Mutations in a minibinder against RuvA

The target is the Holliday junction branch migration complex subunit RuvA from Eubacteriales.

Target sequence: MLGFVSGKVVSIYEGTAVVENNGLGFELAVSSNTLDSLKTGADVKLFTYLQLREDGLTLFGFATVEEKEMFLKLISVSGIGPKVALSVLSGLKMSDLSSAIVTGDIAVLTSVKGLGKKTAERIVLELKDKVDVSREAFVNVSPAAKGSLLSSEANEAVSVLVSLGLSRQDAAARIKNASENGAETTEELLSYALKNS

Starting binder sequence: SIAELAREVEEAGQELFKLVKALFGGTGDLEDIRRSLEEQQERLERLARRVEREGRRMDEETRERLEFKMRLLEILMRVLVGEYEEQRRRQ

This is the structural model for those sequences.
Amino acid sequence: MLGFVSGKVVSIYEGTAVVENNGLGFELAVSSNTLDSLKTGADVKLFTYLQLREDGLTLFGFATVEEKEMFLKLISVSGIGPKVALSVLSGLKMSDLSSAIVTGDIAVLTSVKGLGKKTAERIVLELKDKVDVSREAFVNVSPAAKGSLLSSEANEAVSVLVSLGLSRQDAAARIKNASENGAETTEELLSYALKNS
Amino acid sequence: SIAELAREVEEAGQELFKLVKALFGGTGDLEDIRRSLEEQQERLERLARRVEREGRRMDEETRERLEFKMRLLEILMRVLVGEYEEQRRRQ
């Protein structure tokens, strides 16, 4: 129904961002990771999920389609509501969450406040076949690279940095910088990017 | 089992990440780093053989994911060894 909200961030407070679009202020419940990426006064596009309950409406916001897709997967698990799902997305990086689900690492999942052992086991059971760590980490091309195509070597280097926990945007920026300084092979690009962090 | 193999590949990645921090962050003793690199190189070689051997019993999608992850870990290992050797020469 409501896919995203584009507009200016007019207010940020605990767990909430308010985005103004054409005179309407949308209150979005967001993860702390998403909230940390926002600045008051900046223009943003946040992907949304609208929850309808008897006691009202809640709008959830996500920085990326991938974050929204993981949120939807999490709430599909019995015993996980939107509040717990946001806690999971706030407590773990996307790559760590995806890896823990695929590998069945219950200890990593239970490190999230409000996520018990039984619920963590259900997450692994129900989601391990639906989560693709390599697709998220290894195949995405950065939209910020408009007007520039990444070489096969650059894409490999970005994939390694993302698997190490960098955002795709940060990884692409570091590899672009390494390339501009003469690094060509995957190993050269990675060595440069890791030295100049 | 295949799930156990996937966990061991992920654990190897986590150990290589610790070595990235130690070596590029300047927080580790070079002798400890050397031992860890040698351990992880042997571990990656064993895991690569297991992925190849057990790959015939995996669905194609799972095999491709594990093979790709092994490739990235091997690249990272080469970068780590190269940086270790450079730092050793400076001491």

All structures and outcomes here come from computational prediction, and none has been measured in an assay.

The predicted interaction of the first mutant, K69Q, gains a great deal of strength over the starting binder. K69, on the binder's third helix, has no consistent target contact, whereas Q69 packs against target F138. The binder shifts: on its first helix, V9, E10 and Q14 now reach target F138, V139 and R135, respectively, while binder L76 leaves target L164. A neutral amide probably sits more easily than a charged amine beside this nonpolar patch. The mutant becomes the parent sequence, the best design so far and the basis for further mutation.

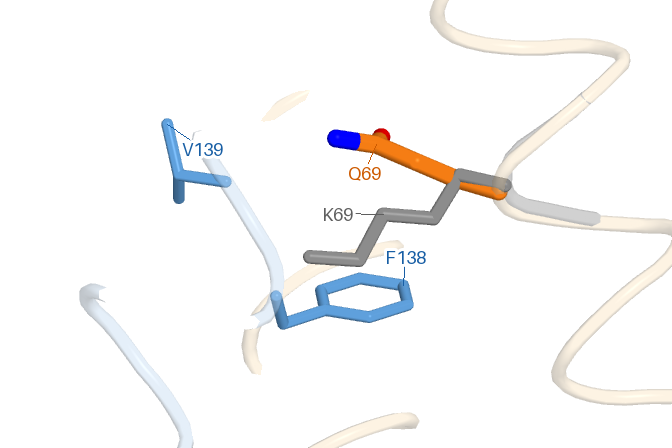
K69Q near target F138 and V139, with the old binder overlaid on the new pose; in close-ups the old side chain is gray, the new one orange and target residues blue. These views use one predicted model apiece and draw its polar contacts as dashes; a bond that most other predictions lack is treated as absent in the text.

The F68V/Q69I mutant is predicted to engage the target far less strongly than the parent sequence, and it cannot be placed with confidence. In the parent, binder F68 lies against the target loop of V141, S142 and P143, next to the contact of Q69 with F138. Valine may be too short to cover this loop, and isoleucine lacks the glutamine amide, but the two effects cannot be separated. Neither mutation is kept.

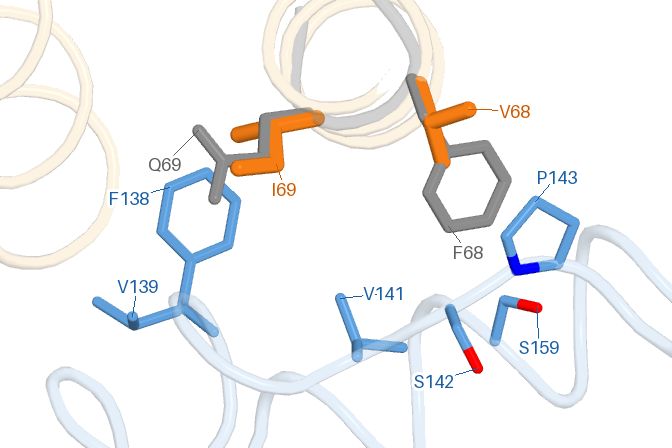
F68V and Q69I with target F138, V139, V141, S142, P143 and S159.

Computed affinity after A3P stands about level with that of the parent sequence. Neither alanine nor proline makes a steady target contact here. The position is at the start of the binder's first helix, where proline is usually tolerated. The parent is retained.

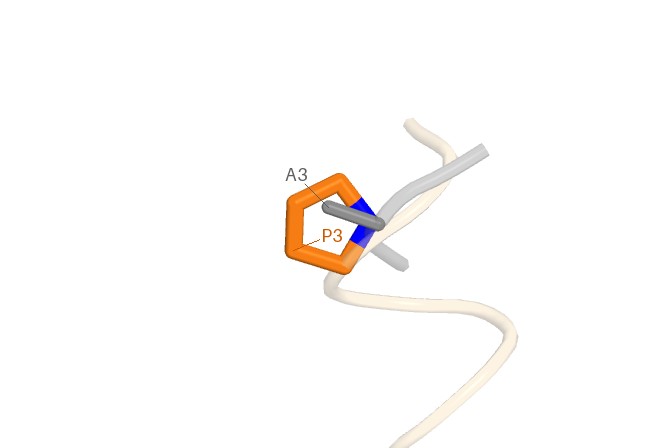
A3P, with no target residue close enough to be drawn.

For F24W/E86N, predicted affinity is lower than that of the parent sequence. Binder F24 rests on target L194 and K195, but the larger tryptophan keeps only L194. N86 lacks the charge with which E86 pairs with K195. Binder E83 also loses its salt bridge to that lysine, and binder V79 leaves target S191. The loss of contacts around K195 probably explains the result, and both mutations are dropped.

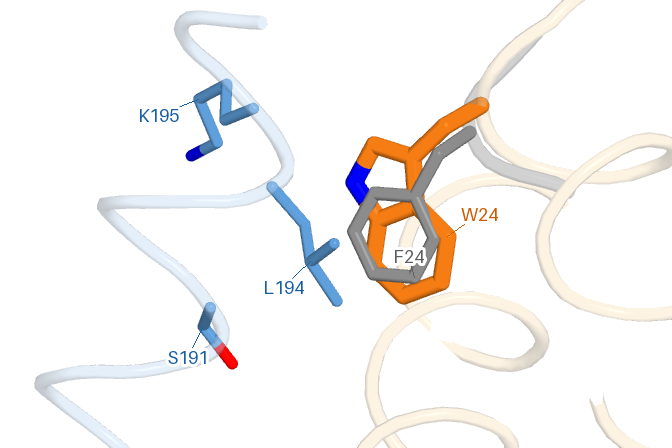
F24W with target S191, L194 and K195.

The modelled interaction of the V20E/Q69M mutant loses much of its strength against the parent sequence, and no reliable complex is obtained. Binder V20 normally contacts target L194, so glutamate would put a charge against a hydrophobic side chain. Methionine also removes the amide beside target F138. Either change could be responsible, and the parent stands.

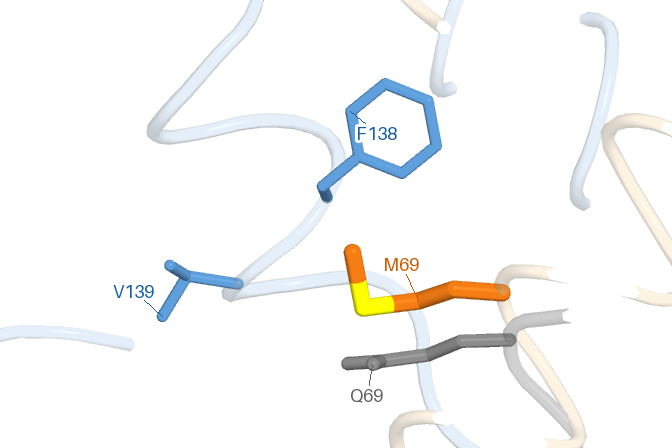
Q69M with target F138 and V139.

The L72A/L73V/R78E/E83Q mutant is expected to engage the target much more weakly than the parent sequence, and its placement is uncertain. In the parent's third helix, L72 covers target V141, S159 and V160, L73 contacts F138, and R78 and E83 form salt bridges with E187 and K195, respectively. The mutations shorten both leucines, reverse the charge facing E187 and neutralize one facing K195. Each is a plausible liability, and none is carried forward.

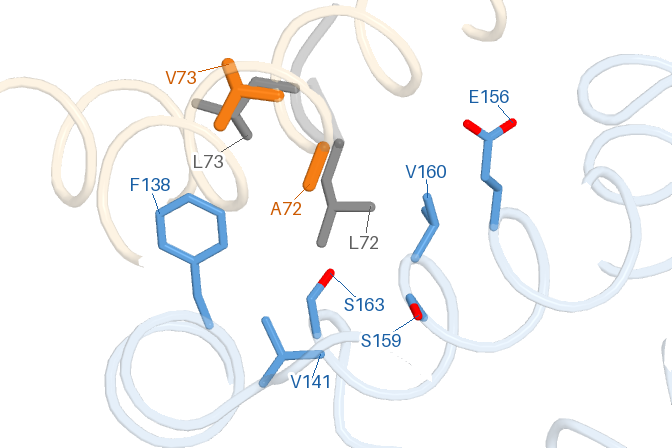
L72A and L73V with target F138, V141, E156, S159, V160 and S163.

Predicted affinity after E10R/F68L/L72F/R78K falls below that of the parent sequence. Much of the interface survives: binder L68 still covers the target loop, F72 keeps the leucine's contacts and adds target S163, and K78 preserves the salt bridge to target E187. Binder L76 also regains target L164. R10 still touches target V139 but brings a positive charge close to R135. This repulsion is the most visible defect, though it is not tested alone. The parent is unchanged.

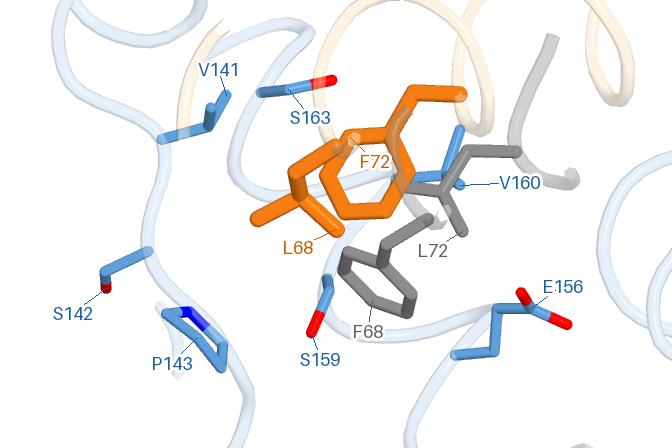
L72F and F68L with target V141, S142, P143, E156, S159, V160 and S163.

With D59S, the computed affinity appears about the same as that of the parent sequence. The position lies in a binder loop, and neither side chain holds a target contact. Elsewhere, binder F68 reaches target S159 and Q69 forms a hydrogen bond to the backbone of target V139, without evident benefit. The mutation is not adopted at this step.

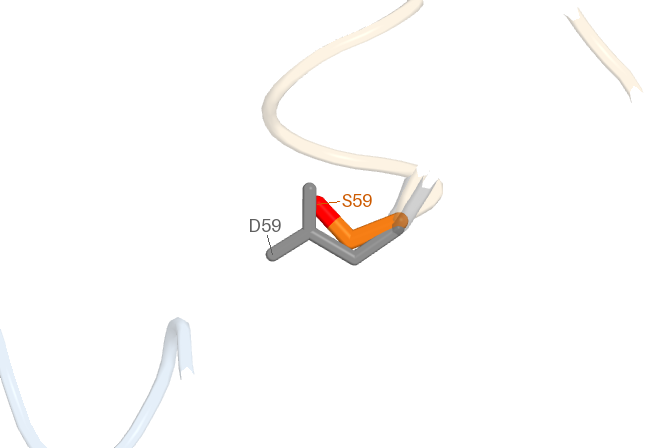
D59S, with the old binder overlaid on the new pose and no target residue close enough to be drawn.

The interaction predicted for E10Q/F17M/F68I/R71K is far weaker than that of the parent sequence. Binder Q10 no longer holds target V139. F17 spans target S134, F138, S163 and L164, of which methionine keeps only L164, and I68 keeps only V141 of the target loop. Binder V9, Q14 and L72 also lose contacts with target F138, R135 and V141, respectively. K71 forms a salt bridge with target E156, which R71 only grazes, but this apparently cannot offset the widespread loss of packing. The mutant is discarded.

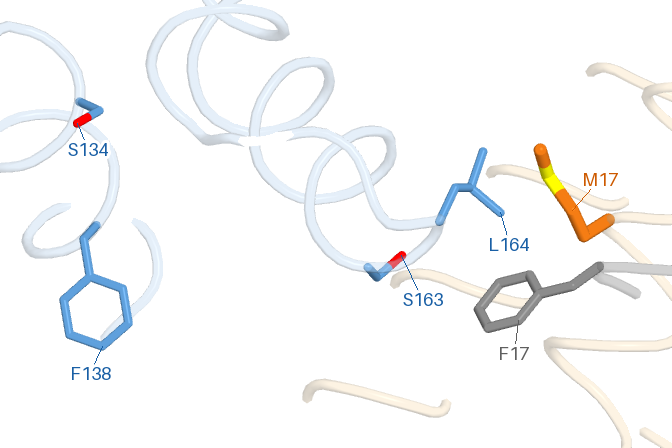
F17M with target S134, F138, S163 and L164.

The E10T/Q14M/E42R/D59S mutant is predicted to engage the target more strongly than the parent sequence. Binder T10 packs against target R135, where E10 contacts V139. M14 extends the glutamine's contact with R135 to S134 and F138, and binder E11 gains a salt bridge to R135. Elsewhere, binder V20 and F68 gain contacts while V9, L72 and I75 lose some. R42 and S59 have no steady hold on the target, and D59S alone is neutral. The gain therefore probably arises on the first helix, where flexible, nonpolar methionine suits the F138 ring and the aliphatic part of R135. All four mutations enter the parent sequence.

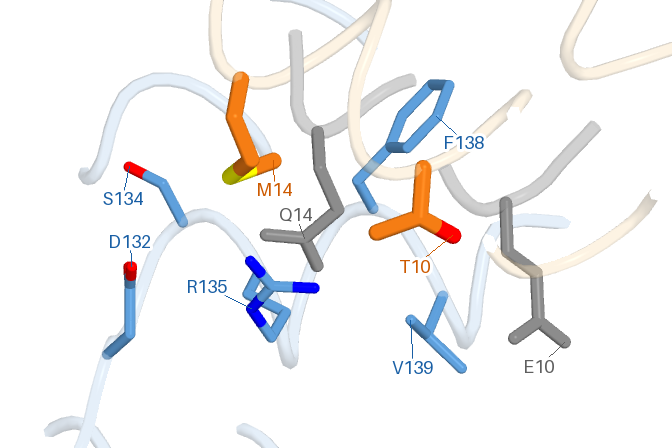
Q14M and E10T with target D132, S134, R135, F138 and V139.

Expected affinity after F24I/Q69A stands far below that of the parent sequence, with no dependable binding pose. In this parent, binder Q69 packs against target F138 and V141 and forms a hydrogen bond to the F138 backbone, which an alanine side chain cannot do. Isoleucine meanwhile replaces the aromatic ring lying on target L194 and K195. Both ends of the interface may suffer, and neither mutation is kept.

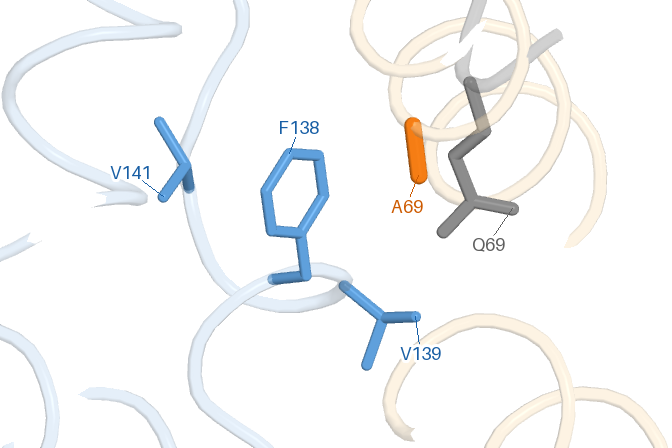
Q69A with target F138, V139 and V141.

For Q69I/I75H/L76F/E83D, modelled affinity is much lower than that of the parent sequence, and the binder's position is again unresolved. Isoleucine at binder position 69 cannot make the side-chain hydrogen bond to target F138. Histidine adds polarity where I75 meets target T186 and E187, phenylalanine adds bulk where L76 meets V160, and aspartate shortens the reach of E83 toward K195. The individual contributions are unknown, and the parent is retained.

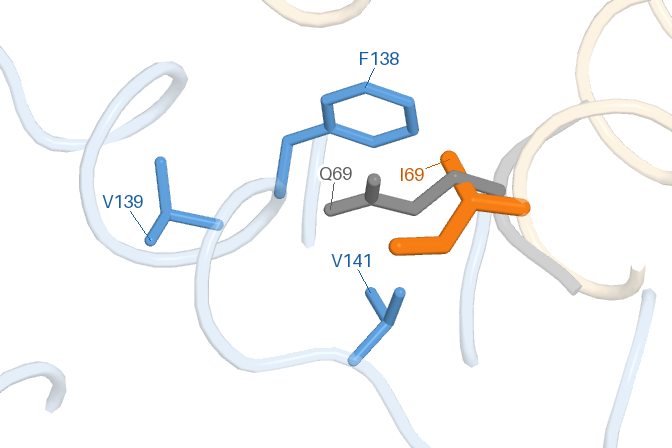
Q69I with target F138, V139 and V141.

The computed interaction of the E11D/F17A mutant gains strength over the parent sequence. Binder D11 preserves the salt bridge to target R135. A17 gives up the phenylalanine's contacts with target F138 and S163 and only brushes L164. Binder V9 and T10 now pack against F138 and L72 regains target S159, while V20 loses target L164 and F68 and R71 lose packing on E156. The first helix may settle differently around F138, but the contacts do not clearly explain the gain or assign it to either mutation. Both pass into the parent sequence.

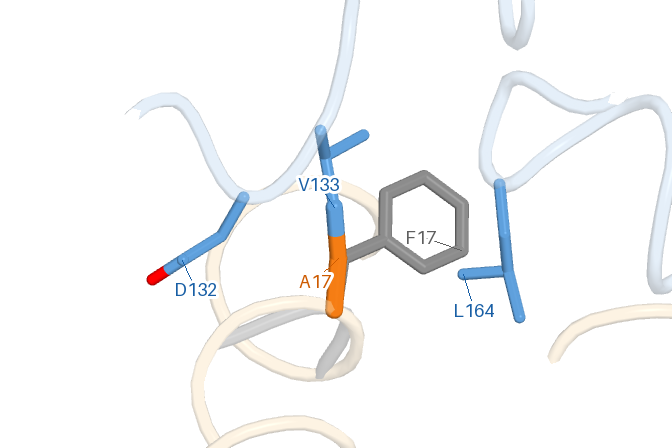
F17A with target D132, V133 and L164, and the old binder overlaid on the new pose.

The F68A/R71K mutant engages the target far less strongly in the prediction than the parent sequence does. Binder F68 covers target V141, S142, P143 and S159, whereas alanine only skims the loop. K71 maintains the salt bridge to target E156, so the missing ring is the likelier cause. Binder V9 and V79 also lose target F138 and S191, respectively. The parent stays as it is.

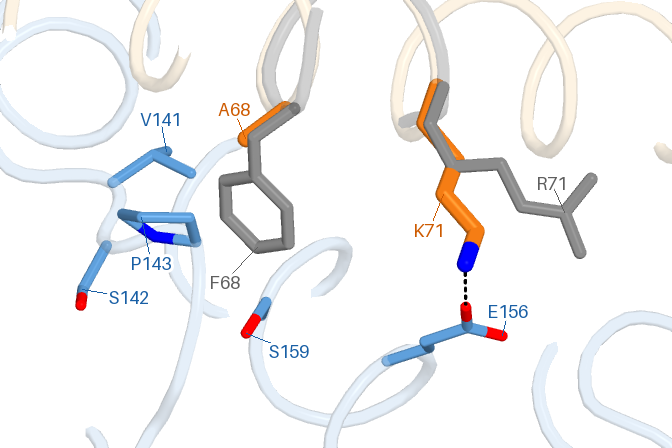
F68A and R71K with target V141, S142, P143, E156 and S159.

Predicted affinity after F68K/Q69G lies well below that of the parent sequence, by a large margin. Binder K68 makes only marginal contact with target V141 and S159, and G69 hardly meets F138. Binder V9 and T10 both leave F138, although V9 finds target V139, T10 bonds to the R135 backbone and V20 regains L164. Lysine probably suits the largely nonpolar loop poorly, and glycine both removes a side chain and tends to destabilize helices. Neither mutation is adopted.

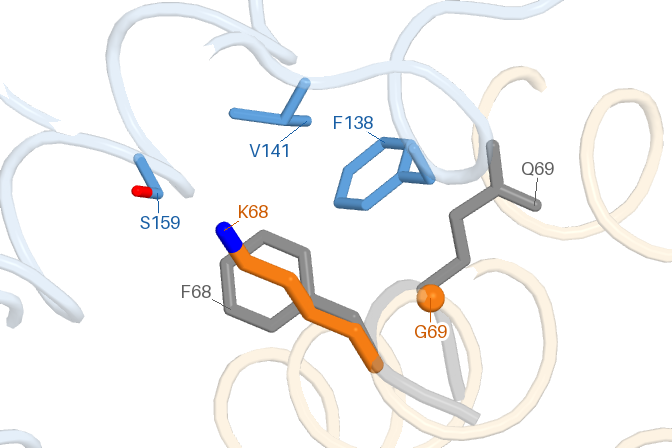
F68K and Q69G with target F138, V141 and S159, and the old binder overlaid on the new pose.

With M14V/R65L, the expected affinity is far lower than that of the parent sequence, and no trustworthy pose emerges. Binder M14 lies across target S134, R135 and F138, while R65 only grazes V139. Valine is shorter and less favorable in a helix than either methionine or the original glutamine, which may explain the loss, although a role for R65L cannot be excluded. The parent is retained.

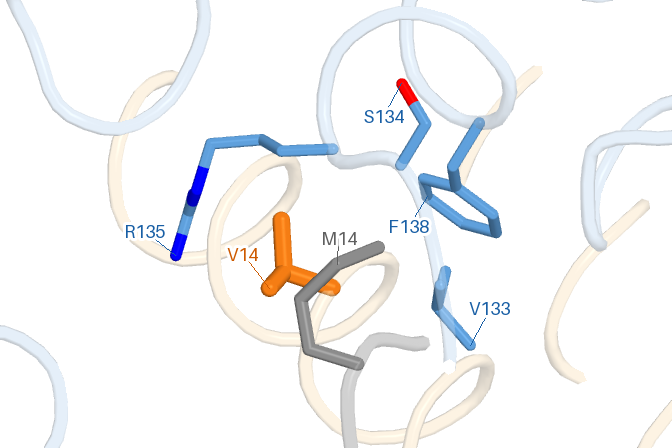
M14V with target V133, S134, R135 and F138.

The best design overall is the E11D/F17A mutant, which carries E10T, E11D, Q14M, F17A, E42R, D59S and K69Q relative to the start. Its interface is modelled with confidence, and its predicted binding is far stronger than that of the starting binder.

Final sequence: SIAELAREVTDAGMELAKLVKALFGGTGDLEDIRRSLEEQQRRLERLARRVEREGRRMSEETRERLEFQMRLLEILMRVLVGEYEEQRRRQ

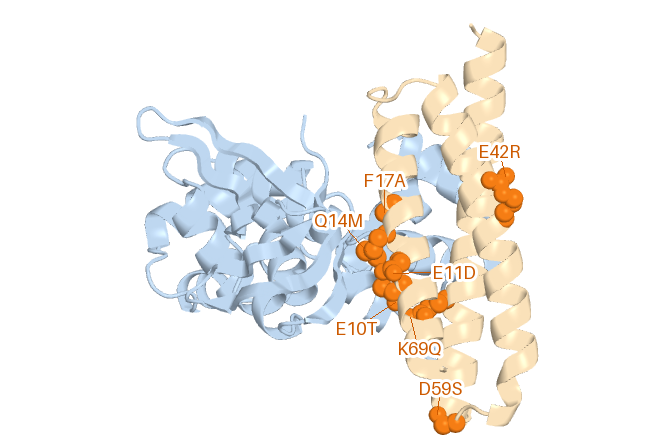
The final complex, with the target in pale blue, the binder in pale orange and the side chains that differ from the start as orange spheres.

The predictions favor a binder that surrounds target F138 and covers the adjacent V141–P143 loop. Glutamine at binder position 69 is the one benefit shown in isolation, and V9, T10, M14 and L73 complete the packing on F138. The loop appears to need a large hydrophobic residue at position 68, preferably phenylalanine. Every mutant replacing Q69 or F68 fares worse, though always alongside other mutations. Binder L72, I75, L76 and V79 supply aliphatic packing on the target helices around V160, L164, T186 and L190, and V20 and F24 cover L194, while position 17 need not be large.

The favored charges are complementary: an acid at binder position 11 for target R135, bases at 71 and 78 for E156 and E187, and glutamates at 83 and 86 for K195. The predictions argue against like charges near R135 or E187, a charge against L194, removal of the acids facing K195, and short side chains at binder positions 14, 68, 69, 72 and 73, although these cautions rest on combined mutations.